# Fitting a minibinder to a tRNA-binding domain

An arginine reaches out from a strand of our target, a tRNA-binding domain-containing protein. It offers a partner a positive charge, hydrogen-bond donors and a flat face to lean against. The same site includes a tyrosine, several aliphatic side chains and an acidic helical turn.

Target sequence: MNRLKERTDYETFQKLDIRIGRIISVDSFPEARKPAYKLKIYFGDDIGILNSSAQITNYKPEDLLGRLVVAVVNFPPKRVANFISQVLVLGSITKDGVKLLSVDEGAVPGDYVA

Starting minibinder, 65 residues: SEQAESELKAFLEPEFIKSLSRLALEAKKEGRFEELVKLKRRRGVPVALVYKALKLGEEADAAAQ

Predicted starting complex, target first:
């Protein structure tokens, strides 16, 4: 059952730094326990390029390269096997895998998401 | 504009060009290059860059032969 989580507040939500980024590199990640890619994502000049381990092998790399994504950028870095993952790419959790969030034309790397 | 400049910076990253070159060469060999061009154009990638990436990929492949 996907019941409603406990209520929370705007202060808690506002602690997340959520940004638009653009995927600039997609590499295989055979060392990962579950199928995943290693991504480099550009978030504009102020943030720069950050790394992510993402379980989105349901996508072909050609469908990912250059794609805009929605990501949380301010979690502590996490070690995944031999890789340091810095951001969490957001998507819909489905029975067929993660389906990435998309943004309309006009959004650019570094934009805040609220 | 700053928005256009920011988007171009992402596409000029060496890692992006390297990845695009590999994908472009693969698509060309599989007869899908025009589909790749359309996809990358929709993502805002300059079409000239996609063709340059293909040429870079072909040159690298020839050098490896």

Binder helix 1 lies across that arginine, target R22, and reaches target Y42 and V108. Helix 2 covers target I24 and L65, while helix 3 meets target E62 and D63. Every structure and binding outcome here is a computer prediction rather than a measurement. Each mutant is made from, and compared with, the best design so far, the incumbent.

## S6->D

Problem: What happens when S6->D adds a negative charge to helix 1?

Solution: The mutation is predicted to be harmless but no help, so the incumbent stays. Serine only grazes target Y42 and P109, and aspartate finds no lasting partner. Binder K9 stops packing against target D45, at no evident cost.

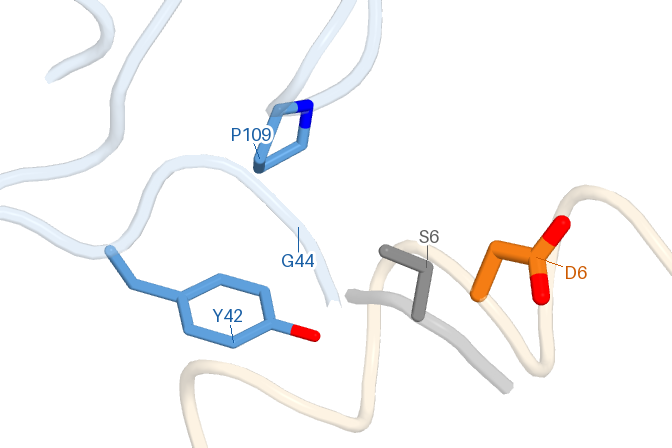
S6->D beside target Y42, G44 and P109, with the old side chain gray, the new one orange and target residues blue. Here and below, any dashes link polar atoms that lie close in one sampled model; only those that persist from model to model count as bonds in the text.

## L39->P

Problem: How does helix 3 respond to L39->P?

Solution: This mutant is expected to be a weaker binder and is dropped. Leucine merely brushes target E62 and D63, but with proline, neighboring binder K40 loses its hydrogen bonds to the backbone of target E62 and L65. Proline probably distorts the helix, and a new salt bridge from binder R41 to target D63 does not compensate.

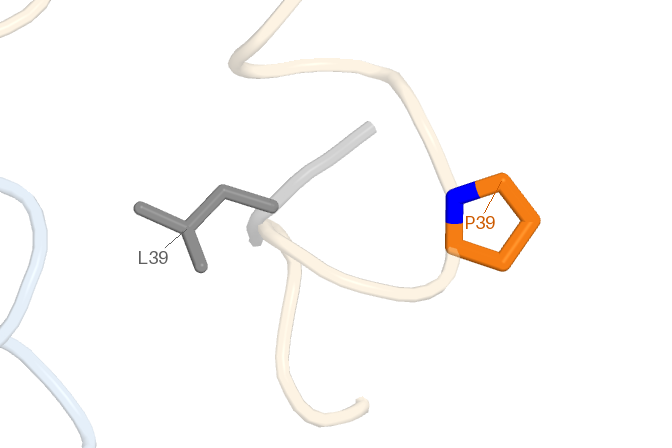
L39->P, with the old binder laid onto the new pose and no target residue near enough to draw.

## Q3->M, S19->M and R43->Y

Problem: What follows from one mutation in each helix: Q3->M, S19->M and R43->Y?

Solution: The trio is computed to be highly unfavorable and is discarded. In the incumbent, Q3 rests on target V108, S19 rests on target L65, and R43 hydrogen-bonds to the backbone of target D63. The mutant cannot be placed reliably, and no single mutation can be blamed.

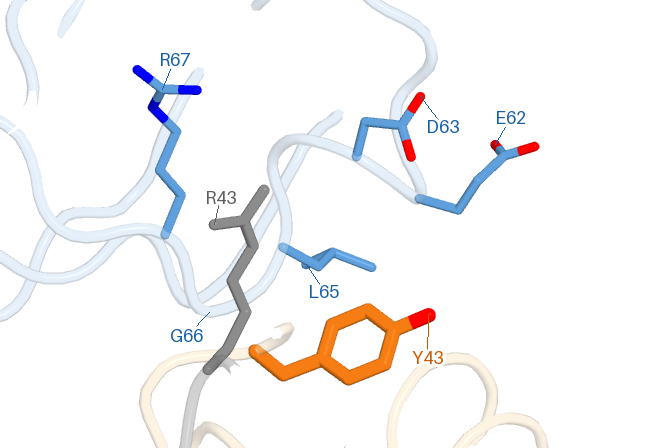
R43->Y among target E62, D63, L65, G66 and R67.

## F11->N and R32->V

Problem: Suppose helix 1 gains polarity through F11->N while helix 3 loses a charge through R32->V. What then?

Solution: The pair is predicted to be very harmful, and the incumbent stands. It removes both a ring lying against target R22 and a salt bridge to target E62. Either loss could explain why no convincing binding arrangement emerges.

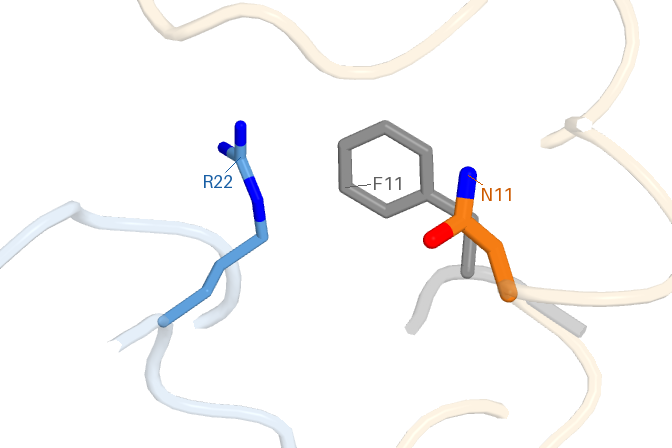
F11->N beside target R22, with the mutant laid onto the earlier design's pose.

## F11->V

Problem: What does F11->V, which keeps the position hydrophobic, do alone?

Solution: The mutant is expected to be a much weaker binder and is set aside. With phenylalanine gone from target R22, the binder's placement becomes uncertain. Hydrophobicity alone seems insufficient: short, branched valine suits helices poorly and offers arginine no aromatic face.

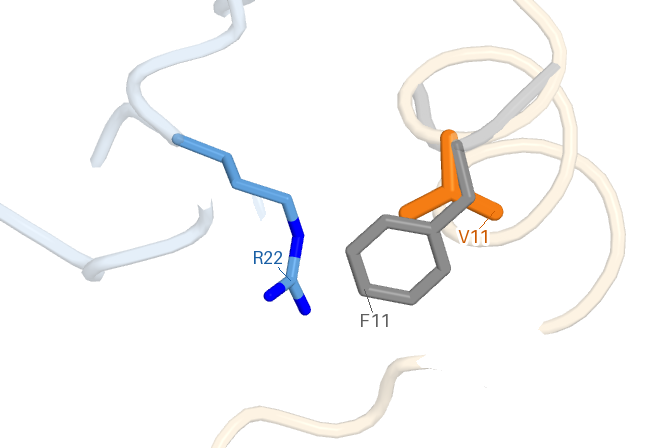
F11->V beside target R22.

## F11->L and L20->V

Problem: What about the larger leucine, F11->L, together with L20->V in helix 2?

Solution: The combination is computed to be strongly unfavorable and is not kept. It alters the side chains touching target R22 and L65, leaving no trustworthy pose. That fits a need for the ring, although shortening binder L20 may contribute.

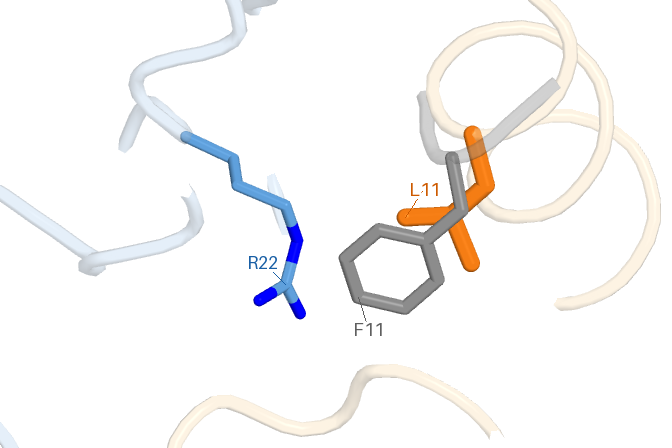
F11->L beside target R22.

## Q3->E, E7->L and E15->S

Problem: Does rearranging the acids of helices 1 and 2 through Q3->E, E7->L and E15->S matter?

Solution: The set is computed to be neutral, leaving the incumbent in place. Position 3 still meets target V108. Leucine forfeits a salt bridge to target R22, while serine removes a like charge near target D27 but loosens contact with target K40. Gains and losses may cancel, or each may be small.

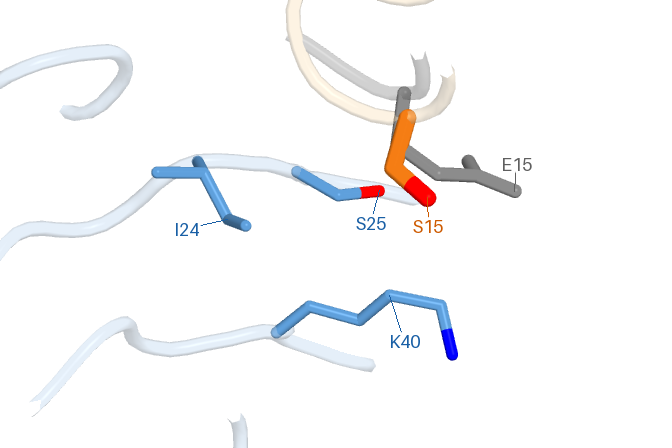
E15->S near target I24, S25 and K40.

## R43->E

Problem: What comes of reversing a charge in helix 3 with R43->E?

Solution: The reversal is predicted to be harmful, so arginine stays. Glutamate ends the like-charge pairing with target R67, but gives up packing on target G66 and R67 and a hydrogen bond to the backbone of target D63. Those contacts apparently outweigh the repulsion.

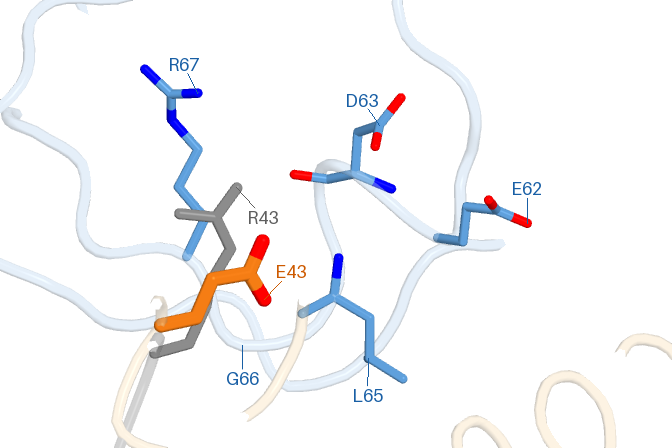
R43->E among target E62, D63, L65, G66 and R67.

## E7->N

Problem: How does a shorter, uncharged side chain, E7->N, fare in helix 1?

Solution: The mutant is expected to be a stronger binder and becomes the incumbent. A hydrogen bond to target R22 replaces the salt bridge, and binder S6 takes over packing on target V108. A compact polar group may simply fit better here than a complementary charge.

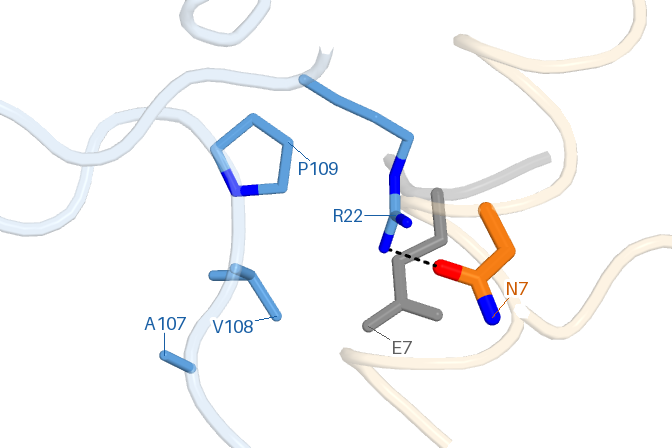
E7->N with target R22, A107, V108 and P109.

## A10->S and L39->K

Problem: What if two nonpolar positions turn polar, with A10->S in helix 1 and L39->K in helix 3?

Solution: The pair is computed to be favorable and is carried forward. Serine keeps alanine's contact with target Y42, adding packing and a hydrogen bond to target R22. Where leucine leaned on target E62, lysine forms salt bridges with both E62 and D63. Either mutation could supply the gain.

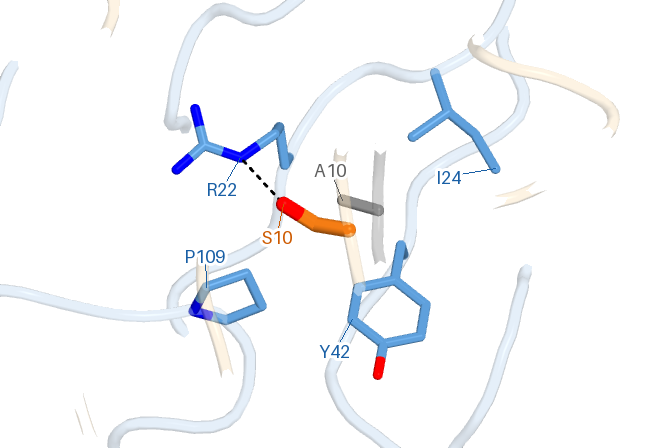
A10->S with target R22, I24, Y42 and P109.

## K9->R, F11->Y and K40->G

Problem: How do K9->R and F11->Y in helix 1 combine with K40->G in helix 3?

Solution: Together they are predicted to be very harmful and are rejected. Arginine retains the salt bridge to target D45, and tyrosine still lies against target R22, adding a hydrogen bond. However, glycine loses lysine's bonds to the backbone of target E62 and L65, and binder S10 no longer packs against target R22 and Y42. Glycine may loosen its helix, or tyrosine may crowd its neighbor.

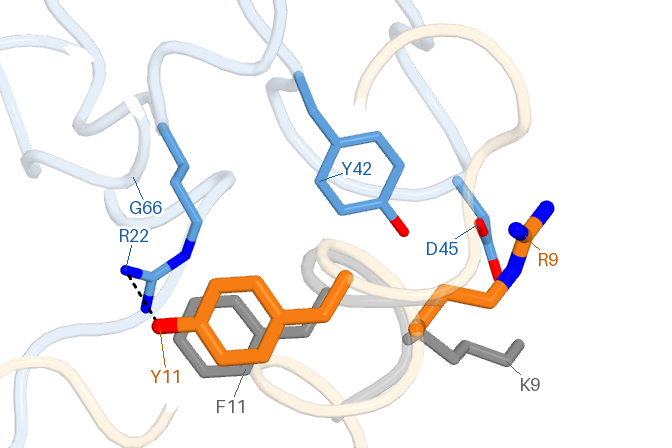
K9->R and F11->Y with target R22, Y42, D45 and G66.

## E13->Q

Problem: What does swapping acid for amide, E13->Q, do in the loop after helix 1?

Solution: The mutation is predicted to be helpful and joins the incumbent. Glutamate touches target I24 and Y42 but sits near the negative target D45. Glutamine keeps the Y42 contact without the charge, so relief of repulsion is the likely reason.

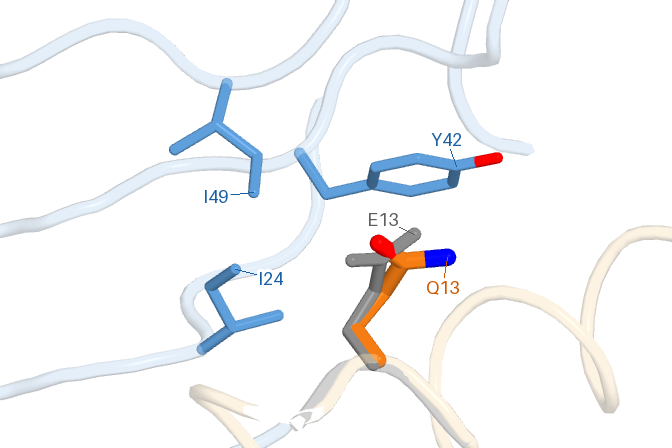
E13->Q with target I24, Y42 and I49.

## Q3->V, S6->R and K40->F

Problem: Where do Q3->V and S6->R in helix 1, plus K40->F in helix 3, take us?

Solution: This mutant is expected to be a stronger binder and takes over. Valine nestles against target G106 and V108, giving up a hydrogen bond to the G106 backbone, while arginine maintains serine's contact with V108. Phenylalanine trades lysine's hydrogen bonds for packing on target L65, and binder N7 gains a bond to the backbone of target A107. Better nonpolar coverage is plausible, but the credit cannot be divided.

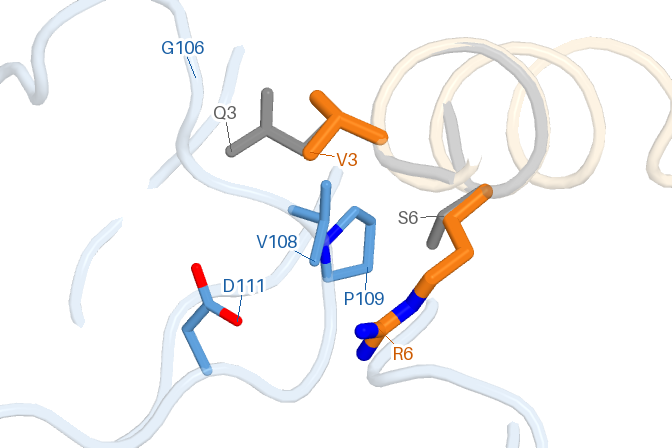
Q3->V and S6->R with target G106, V108, P109 and D111.

## F40->W and R43->Q

Problem: What do a larger ring and a shorter polar group, F40->W and R43->Q, bring to helix 3?

Solution: They are computed to be unfavorable, and the incumbent holds. The ring shifts from target L65 to E62, and binder K39 loses its salt bridge to that glutamate. Glutamine touches target R67 but lacks arginine's bonds to the backbone of target E62 and L65. Both mutations may contribute.

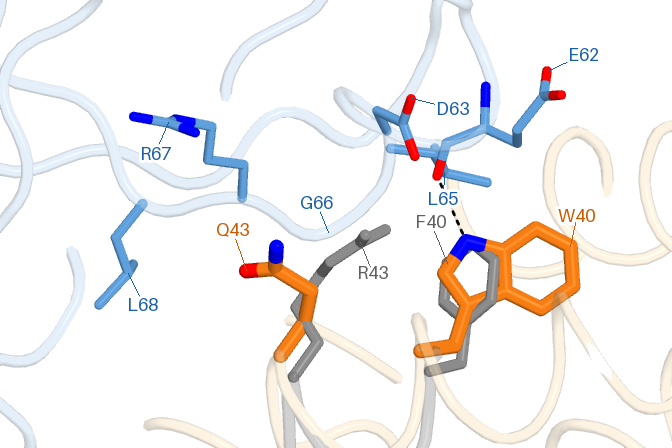
F40->W and R43->Q near target E62, D63, L65 and R67.

## R22->Y

Problem: The binder has its own R22, in helix 2. What does R22->Y do?

Solution: It is predicted to be harmless, though it is not adopted. A salt bridge to target D27 disappears, and tyrosine makes no consistent contact instead, suggesting that this bridge adds little.

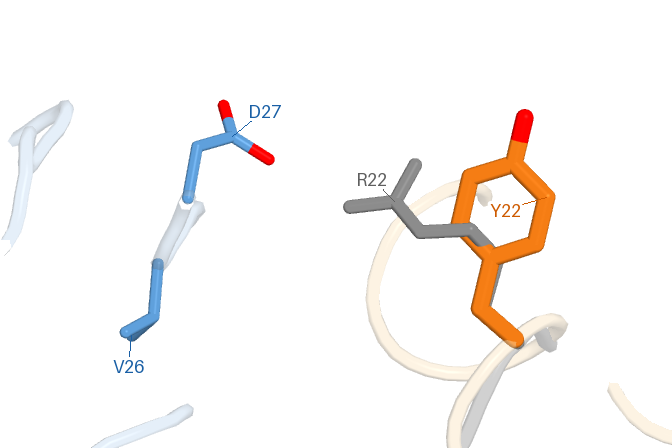
Binder R22->Y near target V26 and D27.

## R6->L

Problem: Does making helix 1 more hydrophobic with R6->L change anything?

Solution: The mutant is expected to bind about equally well, so arginine remains. Both side chains rest on target V108, although binder N7 loses its own contact there. Charge at position 6 appears unimportant.

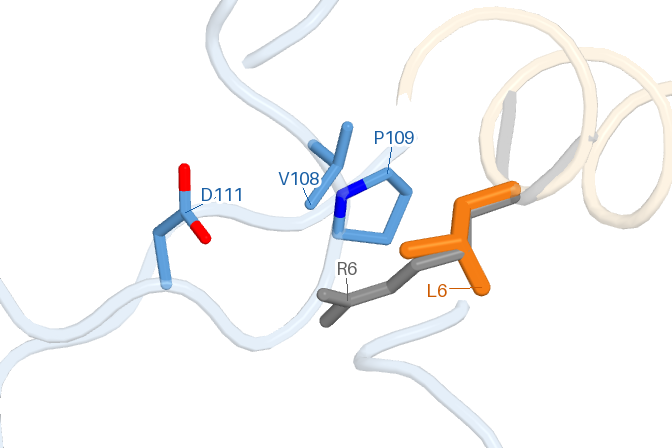
R6->L with target V108, P109 and D111.

## What this target wants

The last incumbent is the overall best and is expected to be a much stronger binder than the start. It carries Q3->V, S6->R, E7->N, A10->S, E13->Q, L39->K and K40->F.

Final sequence: SEVAERNLKSFLQPEFIKSLSRLALEAKKEGRFEELVKKFRRRGVPVALVYKALKLGEEADAAAQ

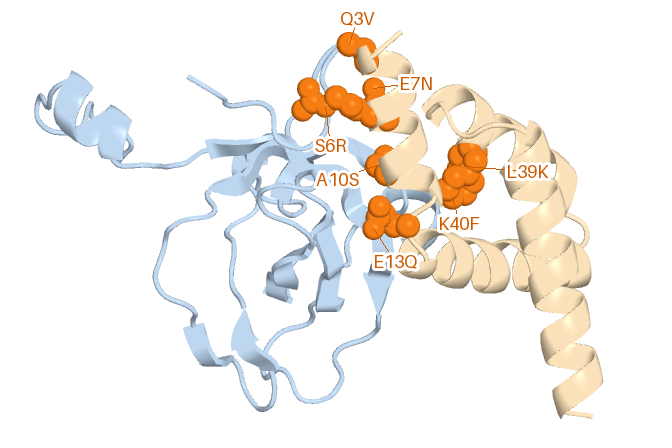
The final complex, with the target pale blue, the binder pale orange and side chains that differ from the start as orange spheres.

Around target R22, the predictions favor phenylalanine at binder position 11 and small, neutral hydrogen-bonding groups at 7 and 10. Near target D45, they prefer an amide to an acid at binder position 13.

They also favor nonpolar cover: binder V3 on target V108, and binder F16, L20, L23 and F40 around target L65, with F16 also bonding backbone to backbone with target I24. Target E62 and D63 are met by positive side chains at binder positions 32, 39 and 43, the last donating hydrogen bonds to the target backbone. Support for binder positions 3, 10, 20, 32, 39 and 40 comes largely from combined mutations, and for 16 and 23 from contacts alone.

Binder positions 6 and 22 look tolerant. The predictions argue against removing the ring at 11, replacing the arginine at 43, or putting proline, and possibly glycine, into the binding face of helix 3.